The target is a DUF2487 family protein from Enterobacterales.

Target sequence: MLRIDESEFPLVWLIQVDQMENSSSQSEAYDNSFVQLEKILDKKIPFVIISATEFEDEEQHEHSKEEKMKLALWLKKNRVSVKKYIIAQIQIVPENKQSIILKGFVKAFSKFWGYPMLIVSDKDSAIVKANNLLNNIK

Starting minibinder sequence: DEEEELEVLEELEEAEEEDEDDEDSIFDPRFIRIMARIVKKMLKQNKKGQFSSSMQLQIRIMAEFVENN

Here is the predicted structure of the unmutated complex.
């Protein structure tokens, strides 16, 4: 389950959490994350997403077919806002894991999702890149 | 294997030059075929724990899109 941390807005962090407080099901917890993201988009202020890498989350069927369809439908509904206010998603990938096909994925990502993905090798680089992007929107 | 990855990247770059100005370009059969190859290789190279859960979800959504189109 992903947690959206907006405490450093306009830096918005995606952090994985293992436990869902007060969740009666994974589907309900997933829907709450979409509501939070919609509230962030409703601020109408450009922001940058930073995805923290979790190397130990490997054996979960982390996403059901229902969860994948809900996210796809959510994106169709919100594509205009997503394109307008998400400056980039910065994904932390260790340098030795940055393959050629990842470069191709980044290009397809931009076309499919409507905002660019940028690859950095560590958290400090992610913060620097995010601040540079935010400073350039004016 | 690296050579095949380069072929996919080059084919994607060629397709982008041809269809850059179309909002419906994600439904272009050429893009869908290229994206199918990319996400298949991403899933193979996603050794458990290499990518965040959000990125894994985004890869799988793109894979489902290509399967349905």
């Amino acid at each position: 389950m992903l947690r959206i941390d907006e405490s450093e807005f306009p830096l918005v962090w995606l952090i994985q959490v293992d436990q869902m407080e007060n969740s009666s099901s994974q589907s309900e917890a997933y829907d709450n994350s979409f509501v939070q993201l919609e509230k962030i988009l409703d601020k109408k202020i450009p922001f940058v997403i930073i995805s923290a890498t979790e190397f130990e989350d490997e054996e979960q069927h982390e996403h059901s077919k229902e969860e994948k369809m809900k996210l796809a439908l959510w994106l169709k509904k919100n594509r205009v806002s997503v394109k307008k206010y998400i400056i980039a998603q910065i994904q932390i990938v260790p340098e030795n894991k940055q393959s050629i096909i990842l470069k191709g994925f980044v290009k397809a990502f931009s076309k499919f999702w409507g905002y660019p993905m940028l690859i950095v090798s560590d958290k400090d680089s992610a913060i620097v890149k995010a601040n540079n992007l935010l400073n350039n929107i004016k | 294997d690296e050579e095949e990855e380069l072929e996919v990247l080059e084919e994607l770059e060629e397709a982008e030059e041809e269809d850059e100005d179309d909002e419906d370009s994600i439904f272009d059969p050429r893009f869908i075929r290229i994206m199918a190859r990319i996400v298949k290789k991403m899933l193979k190279q996603n050794k458990k724990g290499q990518f965040s859960s959000s990125m894994q979800l985004q890869i799988r959504i793109m894979a489902e899109f290509v399967e349905n189109n």

All structures and binding effects described here were predicted by computer, and none was measured in an experiment.

The first mutant put aspartate in place of the binder's Glu64, in helix 4, and predicted binding was essentially unchanged. Glutamate had only grazed target Lys65, Lys68 and Met69, whereas the shorter aspartate formed a salt bridge with Lys68. That pairing brought no clear benefit, and the starting design was retained.

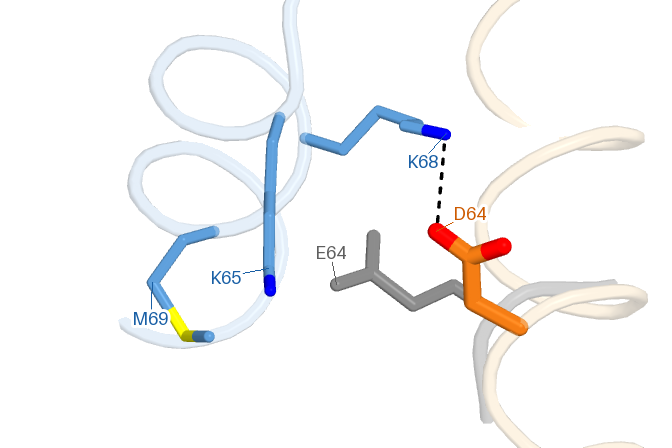
Aspartate in place of Glu64, with the old side chain gray, the new one orange, and target Lys65, Lys68 and Met69 blue. Each close-up shows one of several predicted models, with close polar atoms joined by dashes; the text counts only contacts that most of the models share.

The next mutant combined glycine in place of Glu20, tyrosine in place of Phe27, aspartate in place of Ser52 and, again, aspartate in place of Glu64. Predicted binding improved, and all four edits were carried forward. In the loop before helix 4, Asp52 kept serine's hydrogen bond to target Gln91, added one to Thr53 and rested against Phe55. Its binder neighbor Ser53 gained a backbone-to-backbone hydrogen bond with target Glu54, while Asp64 bonded to target His63. Gly20 and Tyr27 made little or no contact, so a better-anchored loop is a plausible explanation, though the edit at 52 was never tested alone.

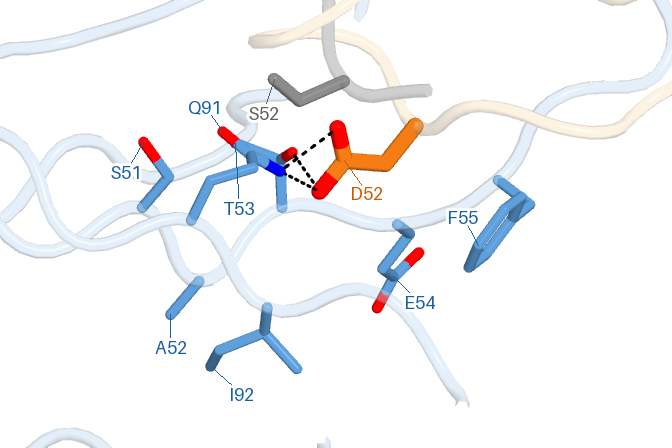
Aspartate in place of Ser52, beside target Thr53, Glu54, Phe55 and Gln91.

Aspartate in place of Glu5, phenylalanine in place of both Leu6 and Leu57, and valine in place of Glu23 left predicted binding level with the best design so far. Phe57 reached beyond target Leu2 to the aromatic Tyr30 and Phe34, but Asp5 lacked glutamate's hydrogen bond to the backbone of target Ile101. Gains and losses may have canceled, and the edits were dropped.

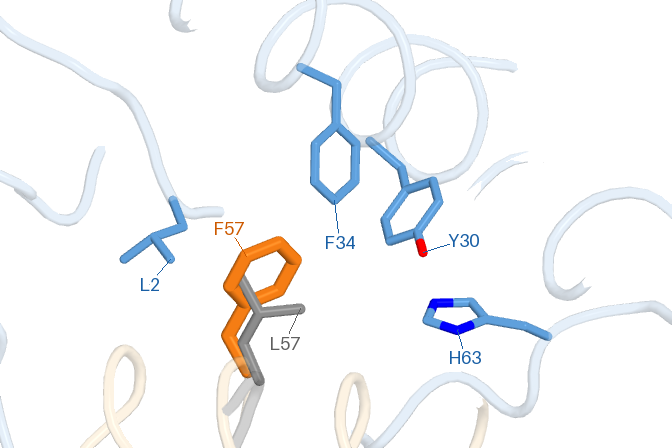
Phenylalanine in place of Leu57, with target Leu2, Tyr30, Phe34 and His63.

With valine in place of Ile26 and tyrosine in place of Phe51, predicted binding was unchanged, and neither edit was kept. Val26, in helix 2, still met target Lys111 and Phe112 but no longer reached Arg79. Tyr51 gained a hydrogen bond to target Ser99 while binder Gln45 lost its own, perhaps an even trade.

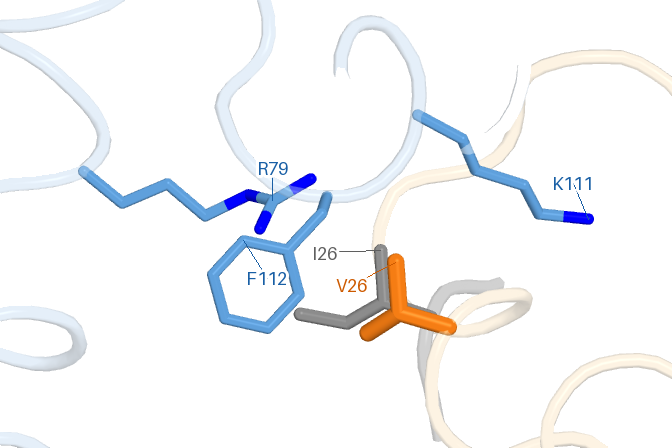
Valine in place of Ile26, near target Arg79, Lys111 and Phe112.

A mutant with methionine in place of Leu9, serine in place of Glu23 and tyrosine in place of Arg60 was predicted to weaken binding and was discarded. Met9 touched more of the target, adding Ile100 and Lys103, and Tyr60 stayed against target His63. However, binder position 23 lost its backbone hydrogen bond to target Arg79, and helix 1 gave up contacts elsewhere. Extra packing by one side chain may have come at its neighbors' expense.

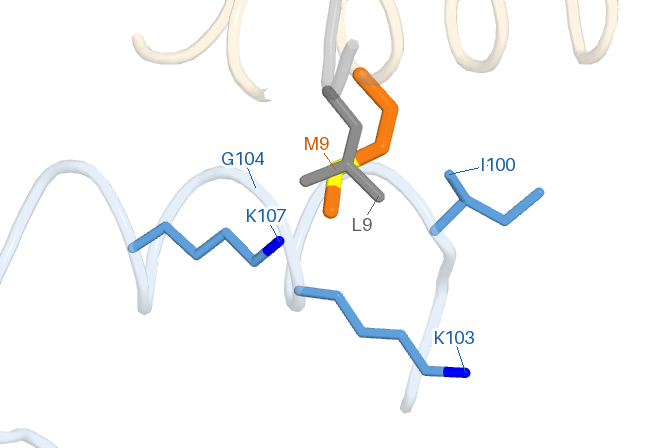
Methionine in place of Leu9, with target Ile100, Lys103, Gly104 and Lys107.

Lysine in place of Glu13, phenylalanine in place of Met42 and histidine in place of Gln56 greatly reduced predicted binding, so none was kept. Glu13 had lain against target Lys107, while Lys13 made no lasting contact, as might be expected of like charges. Phe42 met the same target residues as methionine (Ile101, Leu102 and Phe105), though a rigid ring may have fitted them less comfortably. His56 traded target Gln60 for Leu2. Any of these could have contributed.

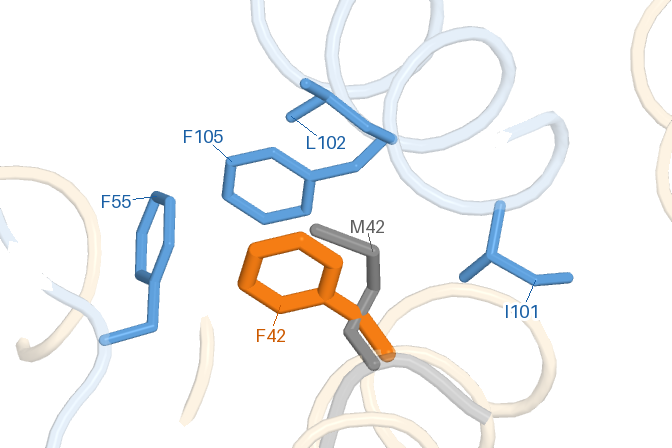
Phenylalanine in place of Met42, among target Phe55, Ile101, Leu102 and Phe105.

Lysine in place of Gln45, together with arginine in place of Leu57, was predicted to strengthen binding, and this became the best design so far. Arg57 preserved leucine's contact with target Leu2 and added a hydrogen bond to Ser33. Lys45 gave up a hydrogen bond to target Ser99 and instead lay against Ser99 and Ile101. Both new side chains have a long carbon stem and a charged tip, which may suit sites that mix greasy and polar groups.

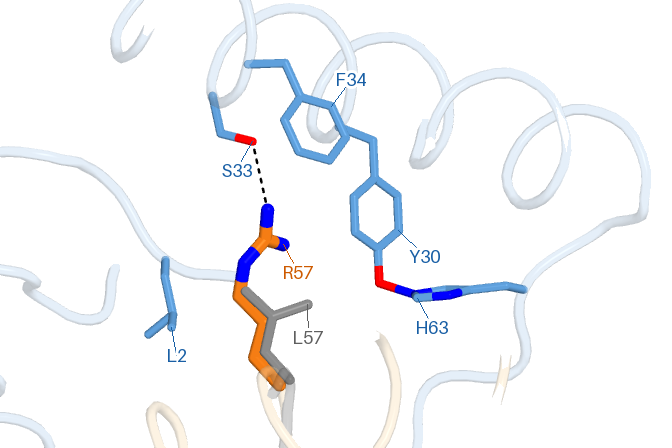
Arginine in place of Leu57, with target Leu2, Tyr30, Ser33 and Phe34.

Arginine in place of Glu2 made no real difference to predicted binding and was not adopted. Either side chain leaned on target Ile100, suggesting that charge mattered little at this end of helix 1.

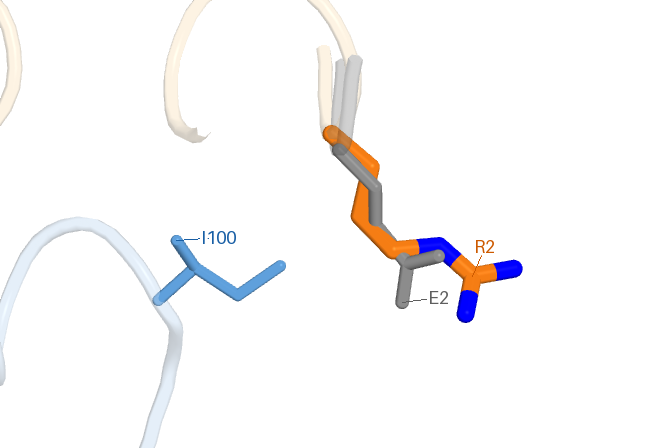
Arginine in place of Glu2, next to target Ile100.

The mutant carrying methionine in place of Glu2, tryptophan in place of Glu5 and leucine in place of Ile61 was far inferior by the score and was set aside. Ile61 had nestled against target Leu71, Phe112 and Trp113; leucine kept Leu71 but exchanged the other two for Tyr30. Trp5 lost the hydrogen bond to the target's Ile101 backbone, and binder Glu13 and Glu16 lost contacts with target Lys107. Disturbing two separate parts of the interface may explain the size of the drop.

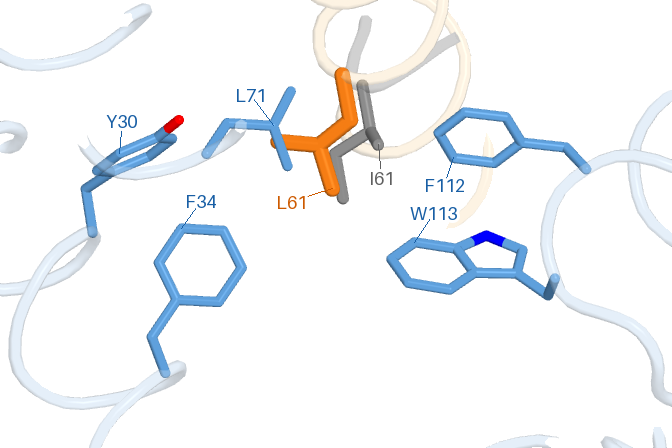
Leucine in place of Ile61, with target Tyr30, Leu71, Phe112 and Trp113.

Aspartate in place of Glu16, serine in place of Ile38 and arginine in place of Gln50 left predicted binding about where it was, and the edits went no further. Asp16 preserved the salt bridge to target Lys107. The small, polar Ser38 lost isoleucine's packing against target Ile101, Gly104 and Phe105, while Arg50 picked up Ile101. The contacts do not fully explain why that loss was tolerated.

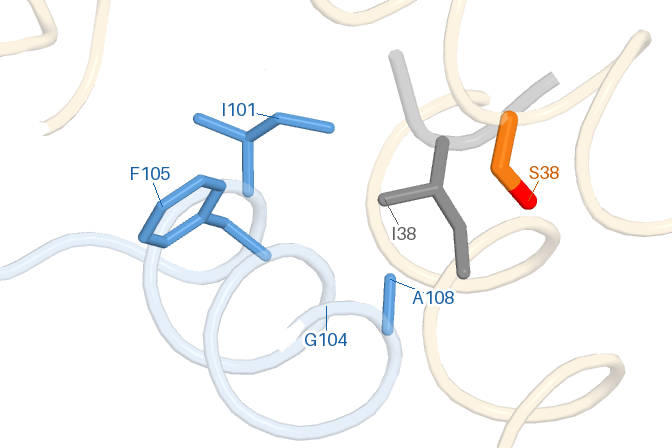
Serine in place of Ile38, opposite target Ile101, Gly104, Phe105 and Ala108.

Next came leucine in place of Met62, histidine in place of Phe65 and leucine in place of Asn68, all in helix 4. Predicted binding improved, and the three were kept. Leu62 held on to target Phe105, Ala108 and Phe112, though not Phe109, and His65 remained against target Phe112. Binder Leu68 replaced a hydrogen bond to the backbone of target Lys68 with packing against that lysine and Met69. This added nonpolar contact may have helped, as may binder Arg57 reaching target Phe34, but no edit was isolated.

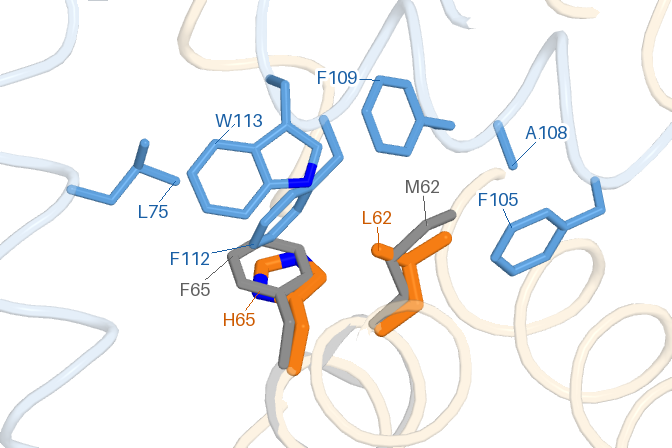
Leucine in place of Met62 and histidine in place of Phe65, with target Phe105, Ala108, Phe109 and Phe112.

Glutamine in place of Glu2, methionine in place of Glu5 and leucine in place of Ile59 were predicted to weaken binding sharply and were rejected. Met5 still touched target Ile100 and Ile101 but lacked the backbone hydrogen bond, and Leu59 only brushed target Phe105, where isoleucine had packed. Binder Val8, Leu12 and Glu13 also lost contacts, suggesting that helix 1 sat less snugly overall.

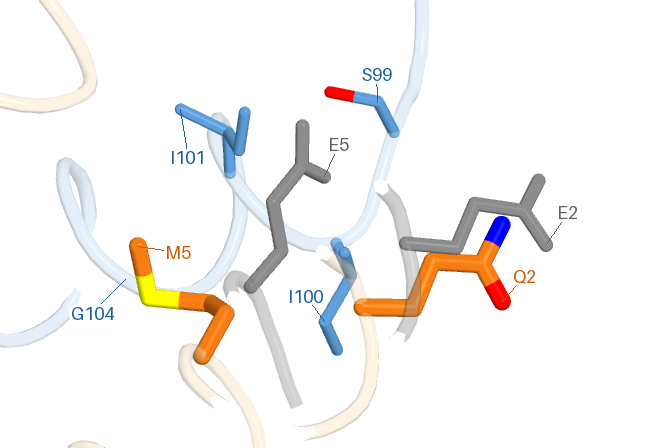
Methionine in place of Glu5 and glutamine in place of Glu2, near target Ser99, Ile100, Ile101 and Gly104.

Valine in place of Leu9, tried alone, left predicted binding unchanged and was not retained. The shorter side chain met target Ile100 instead of Lys103 and Lys107. Meanwhile the salt bridge to target Lys107 passed from binder Glu16 to Glu13, hinting that either glutamate could serve.

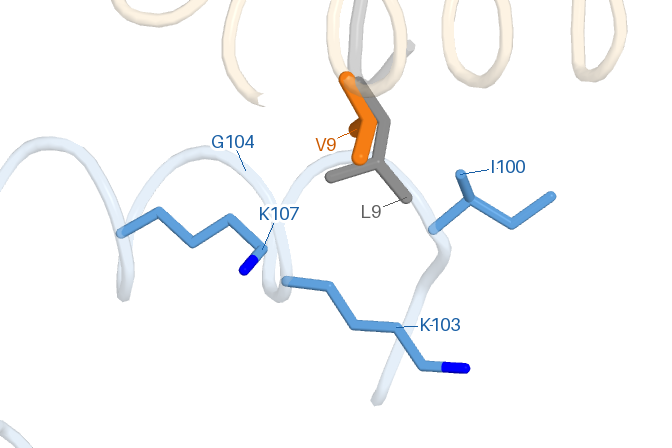
Valine in place of Leu9, beside target Ile100, Lys103 and Lys107.

With asparagine in place of Ser25 and arginine in place of Met42, predicted binding was greatly reduced, and both edits were dropped. The mutant could not be placed reliably on the target, so its contacts are unknown. Ser25 had hydrogen-bonded to target Lys111, and Met42 had sat against target Ile101, Leu102 and Phe105. Pushing a charge into that oily patch is a likely cause, although the edit at 25 cannot be excluded.

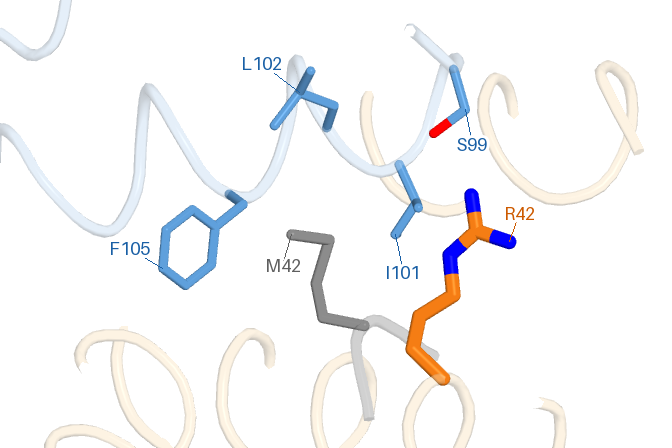
Arginine in place of Met42, laid onto the earlier design's pose, with target Ile101, Leu102 and Phe105.

Arginine in place of Glu23, glutamate in place of Arg60 and valine in place of Leu68 gave a mutant that was inferior by the score and was not kept. Reversing the charge at 23 removed a salt bridge with target Arg79. Glu60 scarcely reached target His63, on which arginine had rested, and Val68 lost target Met69. Each edit thinned the interface, so the cost may have been shared.

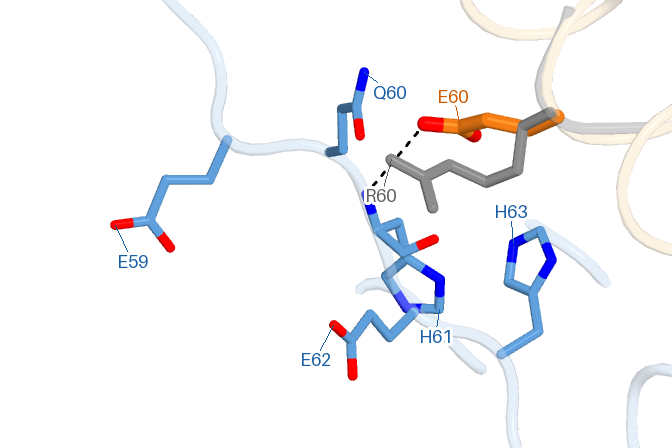
Glutamate in place of Arg60, near target Gln60, His61 and His63.

Leucine in place of Glu16 was predicted to strengthen binding and joined the best design so far. Glutamate had formed a salt bridge with target Lys107, whereas leucine lay against target Lys111. Binder Glu13 took over the bridge, Leu12 gained target Ala108, and the backbone of binder Asp22 bonded to target Lys111. As the only edit, leucine earned the credit, probably because it added packing along a lysine's carbon stem while a neighbor preserved the charge pair.

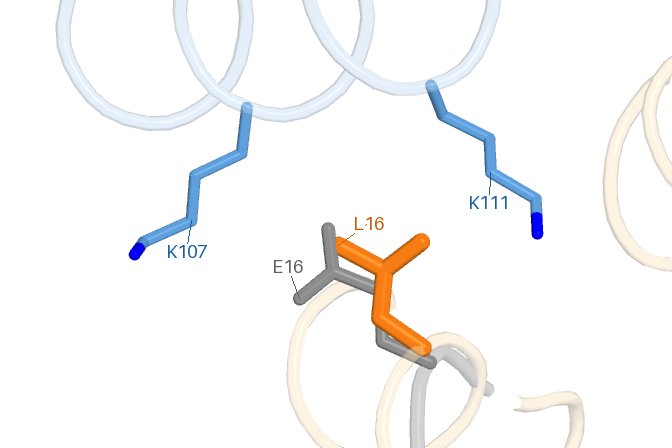
Leucine in place of Glu16, with target Lys107 and Lys111.

Valine in place of Lys41 and alanine in place of Ser53 reduced predicted binding and were discarded. Val41 still touched target Ile101. Ala53 kept the backbone-to-backbone bond with target Glu54 but, having no hydroxyl, lost serine's hydrogen bonds to target Gln16 and the Glu54 backbone. That loss seems the likelier cause.

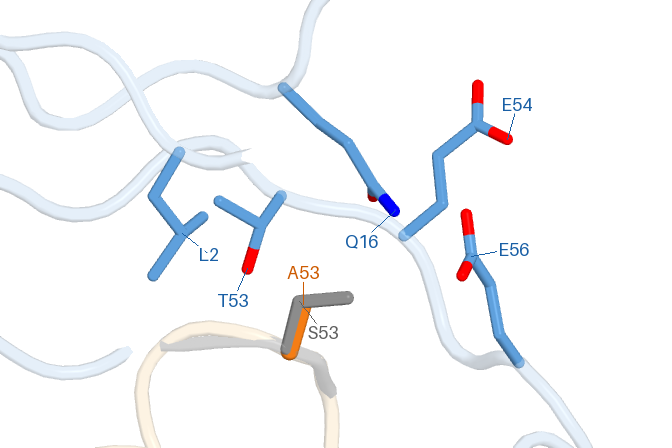
Alanine in place of Ser53, beside target Gln16, Thr53 and Glu54.

Another mutant had methionine in place of both Leu16 and Gln50, glutamine in place of Phe51 and tryptophan in place of Asp52. It was far inferior by the score and was rejected. No trustworthy bound arrangement emerged. Gln50 and Phe51 had hardly engaged the target, but Asp52 had bonded to its Thr53 and Gln91, so a bulky tryptophan may have disrupted this closely fitted loop.

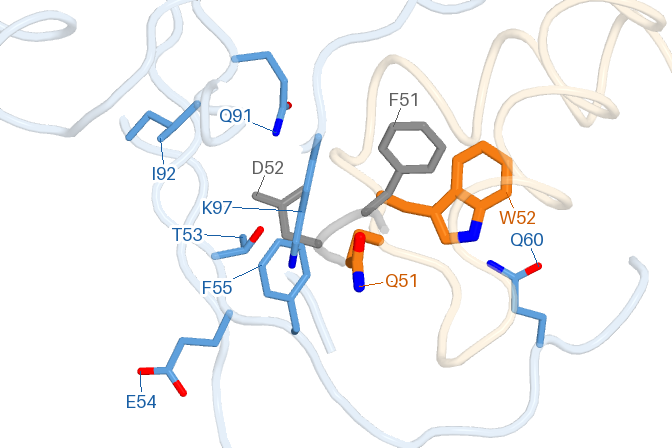
Tryptophan in place of Asp52 and glutamine in place of Phe51, laid onto the earlier design's pose, with target Thr53, Phe55 and Gln91.

Leucine in place of both Glu2 and Arg60, aspartate in place of Ser53 and asparagine in place of Ser54 were predicted to weaken binding and were not adopted. Asp53 lost the bond to target Gln16 and brought a negative charge close to target Glu56. Asn54 still bonded to target Gln91 but no longer to Ser51 or Gln89, and Leu60 largely let go of target His63. The two small serines probably fitted this polar site better than their larger replacements.

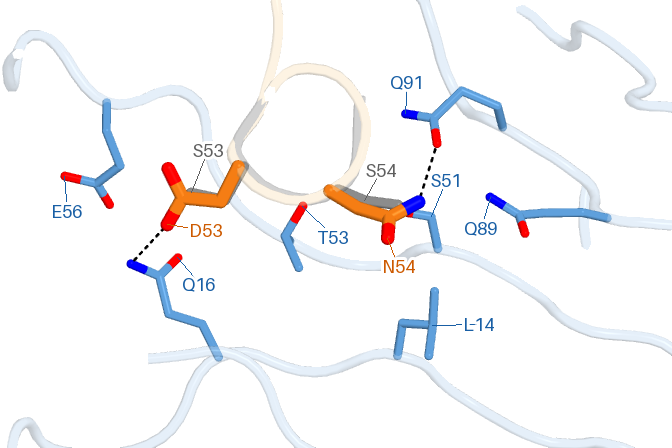
Asparagine in place of Ser54 and aspartate in place of Ser53, with target Gln16, Ser51, Glu56, Gln89 and Gln91.

The best design overall was therefore the one that gained Leu16, which also carried Gly20, Tyr27, Lys45, Asp52, Arg57, Leu62, Asp64, His65 and Leu68. Its predicted binding was greatly improved over the start, and its interface was modelled with confidence.

Final sequence: DEEEELEVLEELEEALEEDGDDEDSIYDPRFIRIMARIVKKMLKKNKKGQFDSSMQRQIRILADHVELN

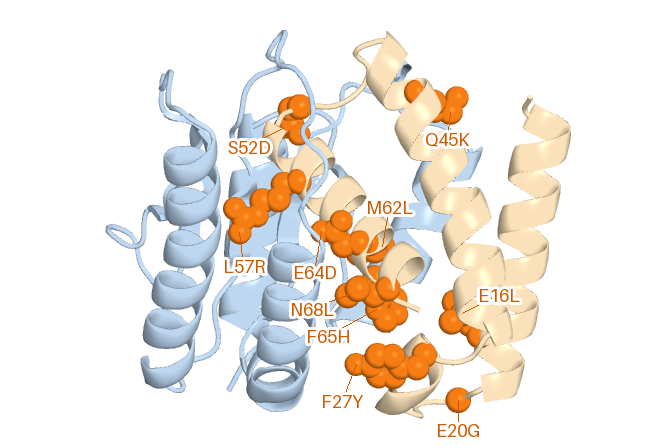
The whole final complex, with the target pale blue, the binder pale orange and side chains that differ from the start as orange spheres.

For this target, the predictions favor a binder that covers the helical face from Ile100 to Trp113 with well-fitted nonpolar side chains, notably the binder's Met42, Ile59, Ile61 and Leu62. Beside that patch they favor small hydrogen-bonding residues, Asp52, Ser53 and Ser54, facing target Gln16, Ser51, Thr53, Glu54, Gln89 and Gln91. Around the edges, they favor leucine at binder position 16 against target Lys111, with an acidic neighbor for Lys107. Long basic side chains at binder positions 45 and 57 and leucine at 68 also belonged to improved mutants, though only alongside other edits.

The predictions argue against a charge or a ring at binder position 42, bulk at 52, and replacing the serines at 53 and 54 or the arginine at 60. Mutants with leucine at 59 or 61 fared badly, but each also had a large nonpolar residue in place of Glu5, where aspartate had been tolerated. All these warnings come from combined edits, so the cautious choice is to keep both isoleucines and an acid at position 5, and to leave the small polar residues at 52 to 54 intact.